The site on D-alanine--poly(phosphoribitol) ligase subunit 2 from Cyanophyceae poses a problem of mixed chemistry. Its helices and loops present methionines, phenylalanines and branched aliphatic side chains, interspersed with aspartates, a serine and exposed backbone. A binder has to cover the greasy surface while compensating any polar groups it takes out of water.

The target sequence is: MTAEEIKPKIYSVVLSILPNTTEDQIADDSDIFALGLDSVNAMNLIFQLQDEFGVQFDMGEINLDNFRTVANIEELLKSKQSA

The starting design, a helical minibinder of 69 residues, is: SNSDDPAEIRRIIRMIERYLRKIEKVPGLTGKEIRYLQYLKRALKKGRKRRPLRRIAIAAKFFLLILER

In silico complex, binder last:
Amino acid sequence: MTAEEIKPKIYSVVLSILPNTTEDQIADDSDIFALGLDSVNAMNLIFQLQDEFGVQFDMGEINLDNFRTVANIEELLKSKQSA
Amino acid sequence: SNSDDPAEIRRIIRMIERYLRKIEKVPGLTGKEIRYLQYLKRALKKGRKRRPLRRIAIAAKFFLLILER
């Protein structure tokens, strides 16, 4: 997957997890947790990111900071594709 | 960079069991969250043979992080 495809896919996943959030309510630095992420849809976020990007996160990568914003998620996914 | 360490999975199970044991002391736990904690505990303890434990444990870890924030 090219770098140009990563961010749009992250937005697609996040918007699908947060059905009460529209595209104009979220930006690269928006706090996803404040947009109504509960424990259950957080679990689904991890599942869908792994499926969409063909990656598996390590336990050490699972923390609040890595998933707080689209920019943070993009940075994590880029690091995994470069490895 | 594989983190399917059995010790880490056991720590996750212990955290889940702590929440389920002290439900009355954890404000804001919904019935949905309780049911998912029970499901995650069962899945991690039995291993569900045909399901990847690592995948479930990773999702459970994030579930707990959001729950605790």
């Amino acid at each position: 997957m090219t770098a140009e495809e990563i961010k749009p896919k992250i937005y697609s996943v996040v918007l699908s997890i947060l059905p009460n959030t529209t595209e104009d309510q979220i930006a690269d630095d928006s706090d996803i947790f404040a947009l109504g992420l509960d424990s259950v849809n957080a679990m689904n976020l991890i599942f869908q990111l792994q499926d969409e990007f063909g990656v598996q996160f390590d336990m050490g990568e699972i923390n609040l900071d890595n998933f707080r914003t689209v920019a943070n998620i993009e940075e994590l996914l880029k690091s995994k594709q470069s490895a | 960079s594989n983190s399917d360490d059995p010790a880490e999975i056991r720590r996750i199970i212990r955290m889940i069991e702590r929440y389920l044991r002290k439900i009355e002391k954890v404000p804001g736990l919904t019935g949905k969250e309780i049911r998912y904690l029970q499901y995650l505990k069962r899945a991690l303890k039995k291993g569900r043979k045909r399901r990847p434990l690592r995948r479930i444990a990773i999702a459970a870890k994030f579930f707990l992080l959001i729950l605790e924030r």

All structures and binding effects described here are computed, and none has been measured. Each mutant is made from the best design so far, called the parent, and compared with it.

## Mutant 1: E33Q

Glu33, on the binder's second helix, only grazes target Ser39. With an amide replacing its carboxylate, the mutant scores about level with the parent, which is kept. Gln33 grazes the same serine, while binder Phe63 loses its backbone hydrogen bond to it. The negative charge seems dispensable here.

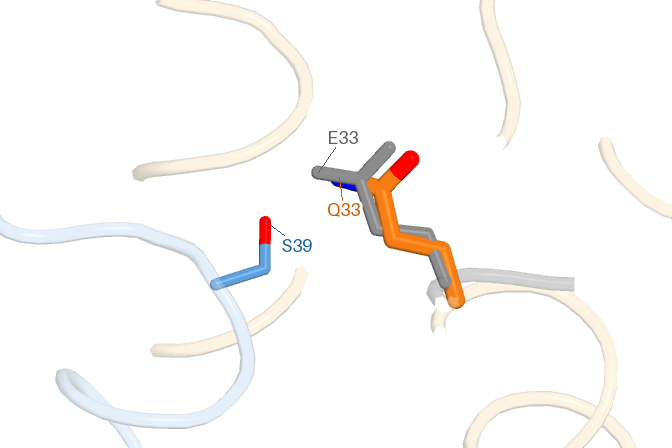
E33Q beside target Ser39, with the old side chain in gray, the new one in orange and the target's residues in blue. Throughout, dashed lines are the polar contacts of just the one model drawn; only those that persist from model to model count as bonds in the text.

## Mutant 2: A59I

Binder Ala59, on helix 3, sits against target Met43 and Phe47. Isoleucine in its place makes the modelled interaction much weaker, and no reliable binding pose emerges. The helix probably lies too close to the target to admit a branched side chain, however hydrophobic.

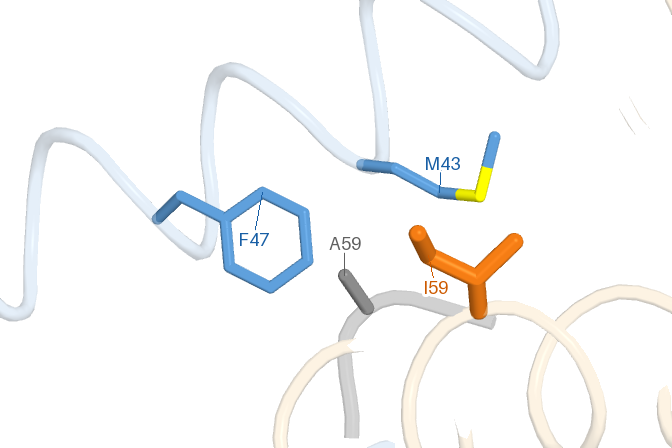
A59I with target Met43 and Phe47.

## Mutant 3: E33Y, Y36L and L65K

On binder helix 2, Glu33 brushes target Ser39 and Tyr36 covers target Val40 and Met43. On helix 3, Leu65 meets target Ile62, Asn63 and Leu64. The triple mutant scores far below the parent and cannot be placed with confidence. Losing the aromatic cover or bringing a charge to nonpolar residues could each contribute, but their effects cannot be separated.

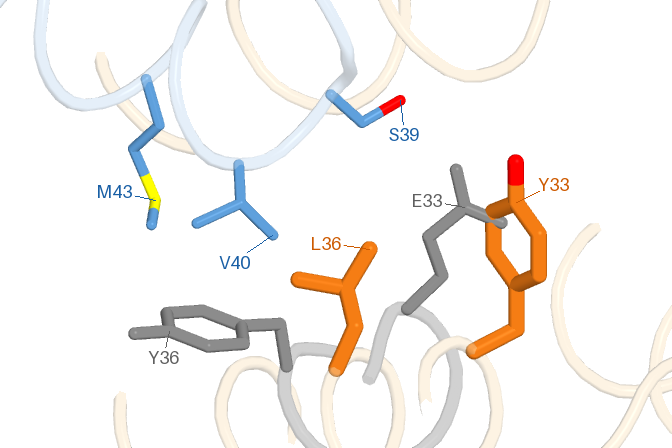
Y36L and E33Y, laid onto the parent's pose, with target Ser39, Val40 and Met43.

## Mutant 4: F63W

The binder's Phe63, on helix 3, rests against target Ser39, Val40 and Met43, and its backbone hydrogen-bonds to the serine. Tryptophan scores far below phenylalanine, leaving the binding mode uncertain. The larger indole likely does not fit where a phenyl ring does.

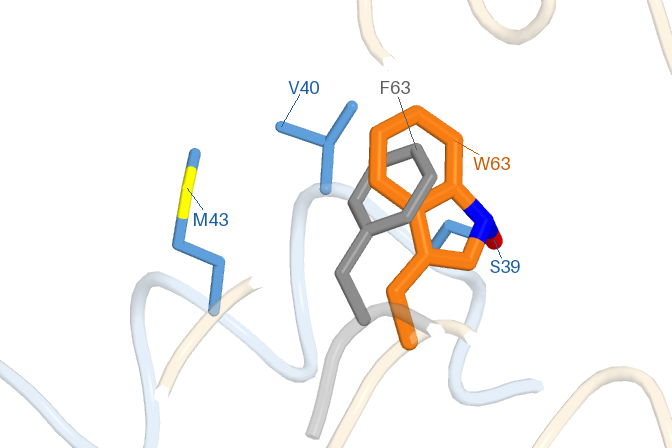
F63W with target Ser39, Val40 and Met43.

## Mutant 5: A59I, K61G and F62V

All three mutations fall on binder helix 3. Ala59 touches target Met43 and Phe47, Lys61 lies along target Met59 and Ile62, and Phe62 nestles among target Phe33, Ala42, Ile46, Ile62 and Phe67. The modelled interaction gets far weaker, with no dependable pose. A59I is already very costly alone, so this says little about the other two.

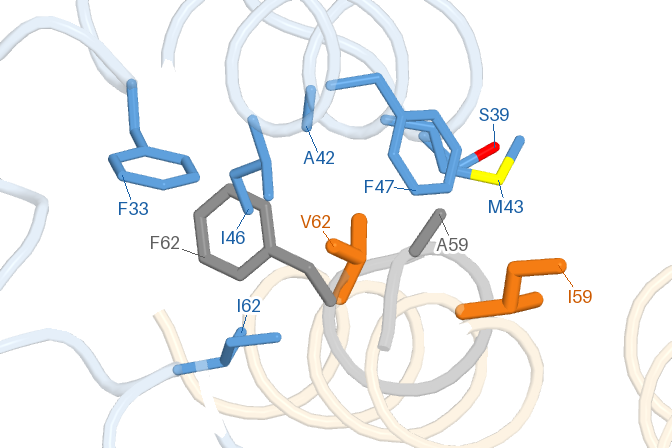
F62V and A59I with target Phe33, Ala42, Met43, Ile46, Phe47 and Ile62.

## Mutant 6: K61F

Binder Lys61 has two roles, lying against target Met59 and Ile62 and hydrogen-bonding to the backbone of that methionine. With phenylalanine here, the design scores far below the parent and its placement is unresolved. A ring offers nonpolar surface but cannot donate the hydrogen bond, which may explain the loss.

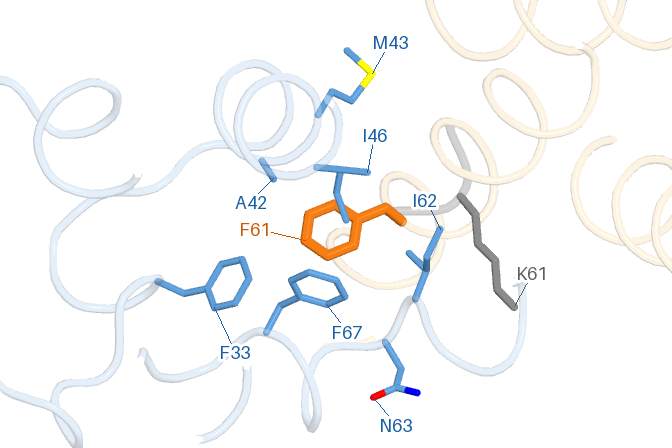
K61F with target Phe33, Ala42, Met43, Ile46, Ile62, Asn63 and Phe67.

## Mutant 7: L65A

Near the end of binder helix 3, Leu65 leans on target Ile62, Asn63 and Leu64. Trimming it to alanine greatly weakens the modelled interaction, and the new contacts cannot be read reliably. This parent appears to depend on the leucine's packing.

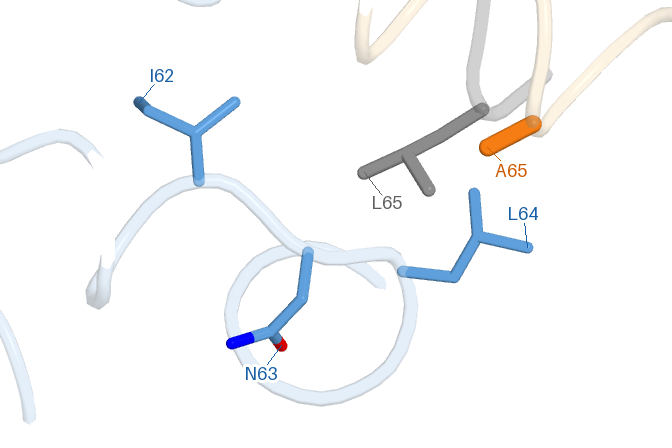
L65A with target Ile62, Asn63 and Leu64.

## Mutant 8: E33I

Binder Glu33, in light contact with target Ser39, now becomes isoleucine. The mutant scores far below the parent and has no convincing pose. So slight a contact hardly explains the drop. Since glutamine is tolerated, the position may need a polar side chain, or one better suited to a helix than a beta-branched residue.

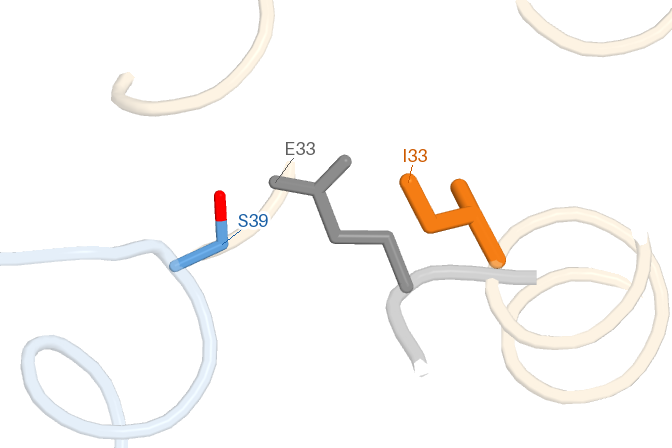
E33I next to target Ser39.

## Mutant 9: L67Y

Leu67, late in binder helix 3, hydrogen-bonds to target Ser39 through its backbone. Tyrosine makes the modelled interaction much weaker and the complex ill-defined. Its backbone could in principle make the same bond, so the bulk of the ring is the likelier trouble.

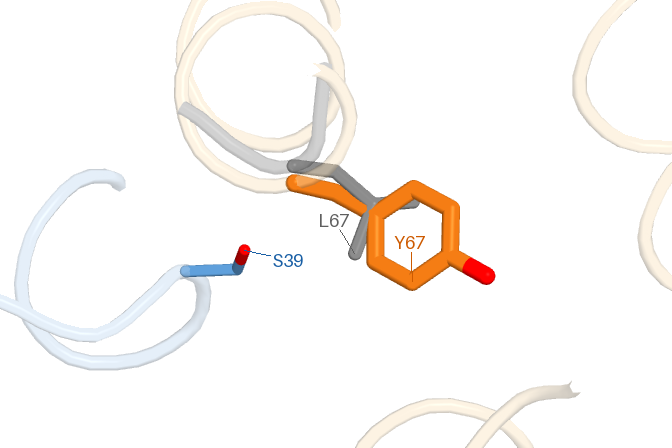
L67Y next to target Ser39.

## Mutant 10: K61I

Isoleucine replaces binder Lys61, which contacts target Met59 and Ile62 and bonds to the former's backbone. The result scores far below the parent, without a trustworthy pose. As with phenylalanine, hydrophobic surface seems a poor substitute for a flexible chain ending in a hydrogen-bond donor.

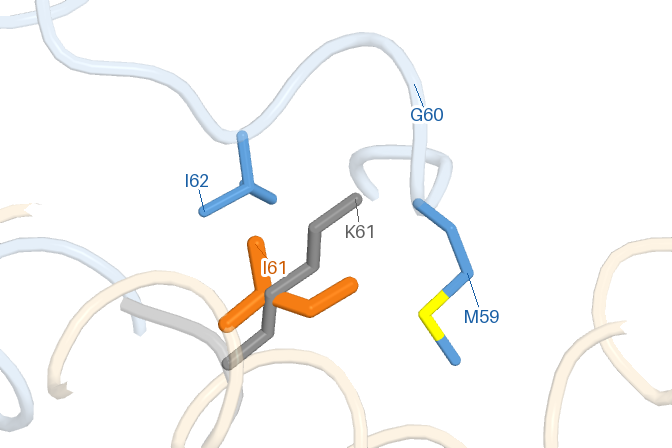
K61I with target Met59, Gly60 and Ile62.

## Mutant 11: E17R

Glu17, on binder helix 1, has no persistent contact with the target. Reversing its charge strengthens the modelled interaction, and this mutant becomes the parent.

Arg17 makes no steady contact either, but the interface shifts. Binder Met15 and Ala57 now reach target Met59, and binder Glu33 hydrogen-bonds to target Ser39. Meanwhile binder Glu8 leaves target Met59, binder Leu40 leaves target Met43, and binder Arg55 loses its salt bridge to target Asp51. The benefit is presumably indirect, arising from how the helices settle or from longer-range attraction to an acidic target.

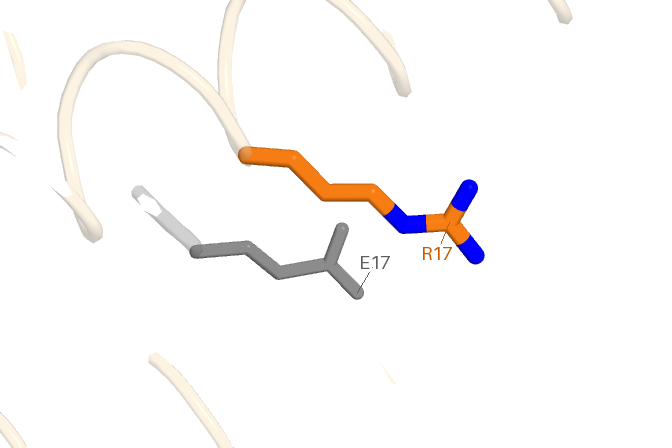
E17R, with the old binder laid onto the new pose and no target residue near enough to draw.

## Mutant 12: K49R

Lys49 lies in a binder loop and does not steadily touch the target. Arginine keeps the charge, yet scores below the parent. It too makes no lasting contact, and binder Leu65 gains one with target Ile62. The contacts do not explain the decline.

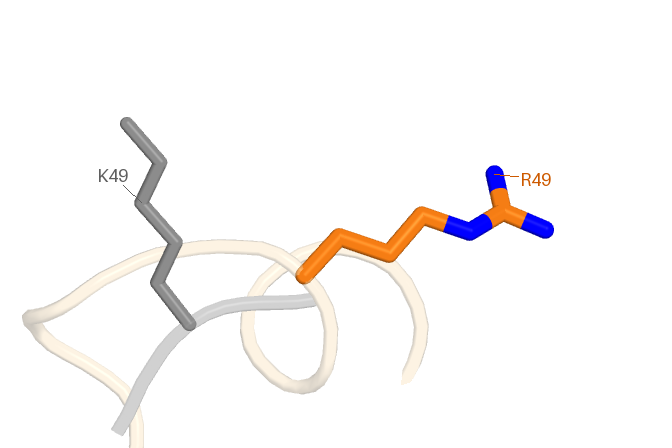
K49R, with no target residue close enough to show.

## Mutant 13: R54V, I58S and A59M

Along binder helix 3, Arg54 hydrogen-bonds to the backbone of target Phe57, Ile58 fits among target Ile46, Phe47, Met59 and Ile62, and Ala59 meets target Met43. Changing all three leaves the modelled interaction far weaker.

Binder Val54 just brushes target Met59, and Ser58 keeps only target Ile62. The binder's new methionine reaches target Met43 and Phe47, while binder Arg55 loses that phenylalanine. Binder Phe62 and Phe63 also gain contact with target Met43. The lost hydrogen bond and isoleucine packing plausibly outweigh these gains, though no single mutation can be blamed.

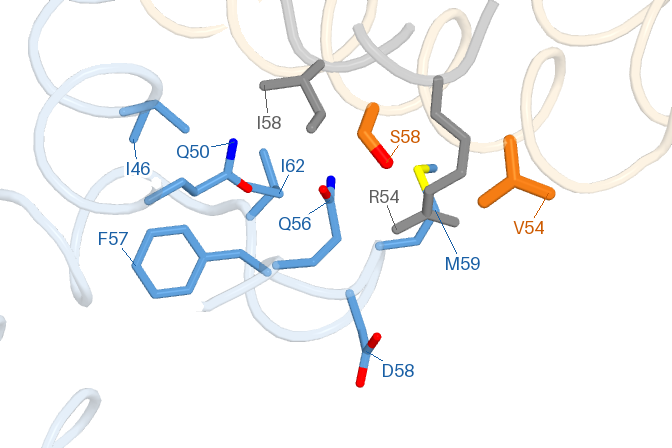
I58S and R54V with target Ile46, Gln50, Gln56, Phe57, Asp58, Met59 and Ile62.

## Mutant 14: K32M, E33L and F62I

Binder Lys32 forms a salt bridge with target Asp38 and touches target Val40. Beside it, Glu33 bonds to target Ser39, while binder Phe62 fills the hydrophobic pocket around target Ile46 and Phe67. This combination scores far below the parent, with no well-defined complex. It removes both the polar groups and the ring, and either loss could be responsible.

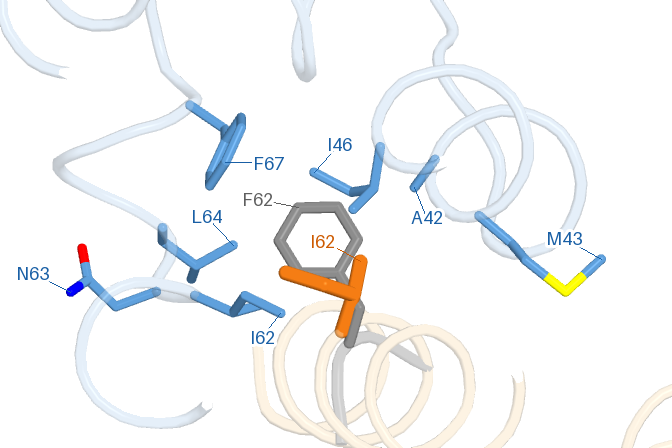
F62I with target Ala42, Met43, Ile46, Ile62, Asn63, Leu64 and Phe67.

## Mutant 15: R55K, L65F and I66V

On binder helix 3, Arg55 rests on target Phe47, Leu65 on target Asn63 and Leu64, and Ile66 on target Phe33, Ser39, Ala42 and Leu64. Together the mutations make the modelled interaction much weaker. Lys55 scarcely reaches target Phe47, Phe65 adds target Ile62, and Val66 retains only target Phe33 and Ser39. Thinner packing or an awkwardly large ring may be the cause.

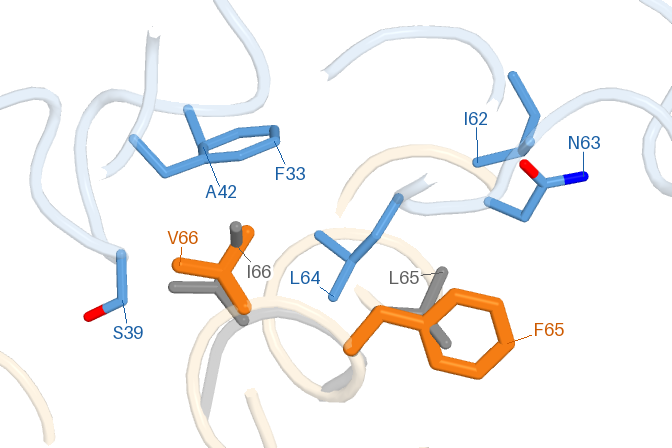
I66V and L65F with target Phe33, Ser39, Ala42, Ile62, Asn63 and Leu64.

## Mutant 16: F62Q

The ring of binder Phe62 is surrounded by target Phe33, Ala42, Ile46, Ile62, Leu64 and Phe67. Glutamine scores far below it and yields no credible pose. Here the position is tested alone, and the likely reading is that an amide fills the pocket poorly and sheds water without finding polar partners.

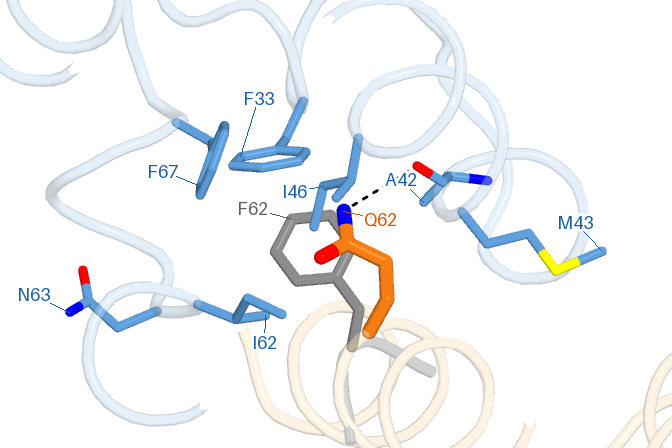
F62Q with target Phe33, Ala42, Met43, Ile46, Ile62, Asn63 and Phe67.

## Mutant 17: K61M

In this parent, binder Lys61 lies against target Met59 and Ile62 and hydrogen-bonds to the backbone of both. With methionine, similarly long and unbranched, the modelled interaction gets far weaker. Met61 still touches both residues, but the hydrogen bonds are gone. Together with the other substitutions here, this points to the lysine's charged amino group as the important part.

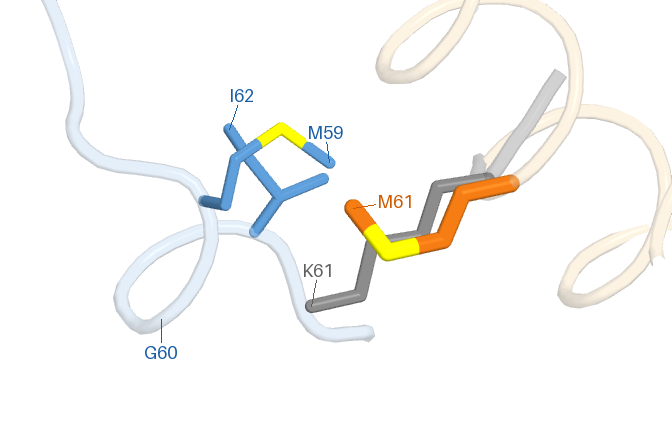
K61M with target Met59, Gly60 and Ile62.

## Mutant 18: L65A, I66V and E68Q

At the end of binder helix 3, Leu65 contacts target Asn63 and Leu64, Ile66 contacts target Phe33, Ser39, Ala42 and Leu64, and Glu68 has no regular partner on the target. The mutant scores above the parent and replaces it.

Ala65 merely skims target Leu64, Val66 keeps target Phe33 and Ser39, and binder Phe62 gains target Asn63. Smaller neighbors may let that ring settle differently, and removing a negative charge may suit the acidic target. No one mutation can take the credit. L65A alone is very costly in the starting design, so its effect seems to depend on the surrounding sequence.

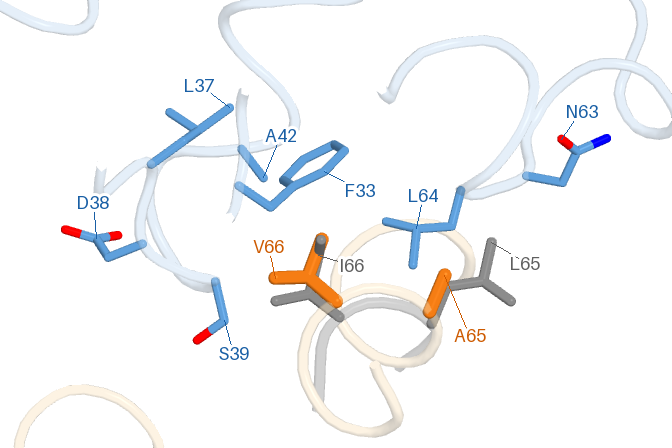
I66V and L65A with target Phe33, Leu37, Asp38, Ser39, Ala42, Asn63 and Leu64.

## Mutant 19: Y36M, A57Y and F62H

Binder Tyr36 covers target Val40 and Met43, binder Ala57 abuts target Met59, and binder Phe62 occupies the hydrophobic pocket. With all three replaced, the design scores far below the parent, and its position on the target is uncertain. A polar histidine in the pocket would echo F62Q, although the lost ring at 36 or added bulk at 57 may also matter.

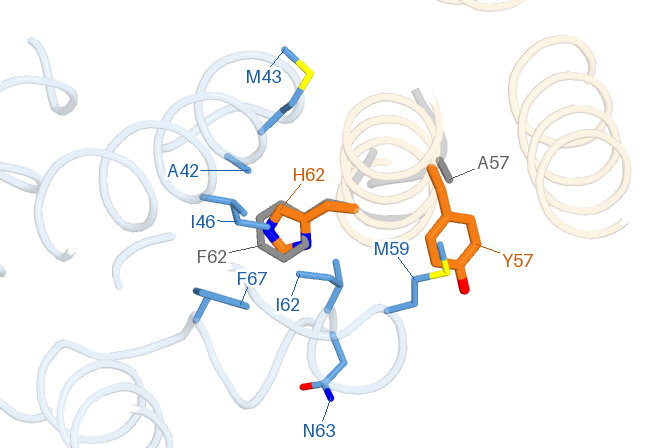
F62H and A57Y with target Ala42, Met43, Ile46, Met59, Ile62, Asn63 and Phe67.

## The resulting design

The best design is mutant 18, carrying E17R, L65A, I66V and E68Q. It scores far above the starting design, and its interface is predicted with confidence.

Its sequence is: SNSDDPAEIRRIIRMIRRYLRKIEKVPGLTGKEIRYLQYLKRALKKGRKRRPLRRIAIAAKFFLAVLQR

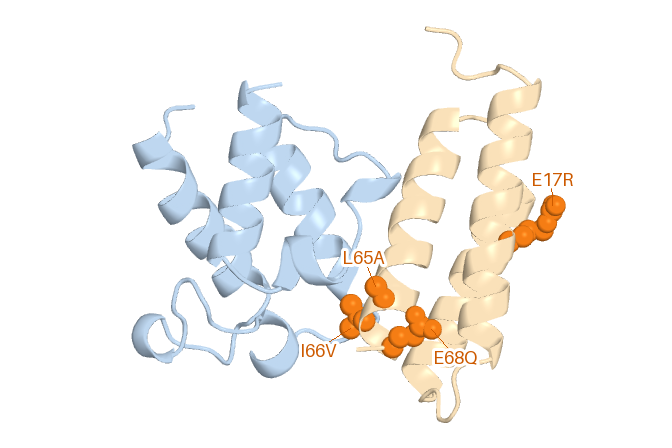
The whole final complex, with the target in pale blue, the binder in pale orange and side chains that differ from the start as orange spheres.

## What this target wants

The predictions favor a helix that combines hydrophobic packing with hydrogen bonds to the target's backbone. The clearest preferences are phenylalanine at binder position 62, in the pocket around target Phe33, Ile46 and Phe67, and lysine at 61, bonding to the backbone of target Met59 and Ile62. Binder Ile58 and Arg54 repeat this pairing of nonpolar packing and backbone bond, though they are only tested in combination.

On binder helix 2, the predictions favor a polar residue at 33, near target Ser39. The best design also keeps binder Lys32 against target Asp38 and binder Tyr36 over target Val40 and Met43, neither tested alone. Away from direct contact, arginine is preferred to glutamate at binder position 17.

For predicted binding, the binder should avoid extra bulk at Ala59, Phe63 and Leu67, nonpolar replacements at 33 and 61, and polar ones at 62. Smaller residues at 65 and 66 are favored only as a package with Gln68, in a design that already carries Arg17.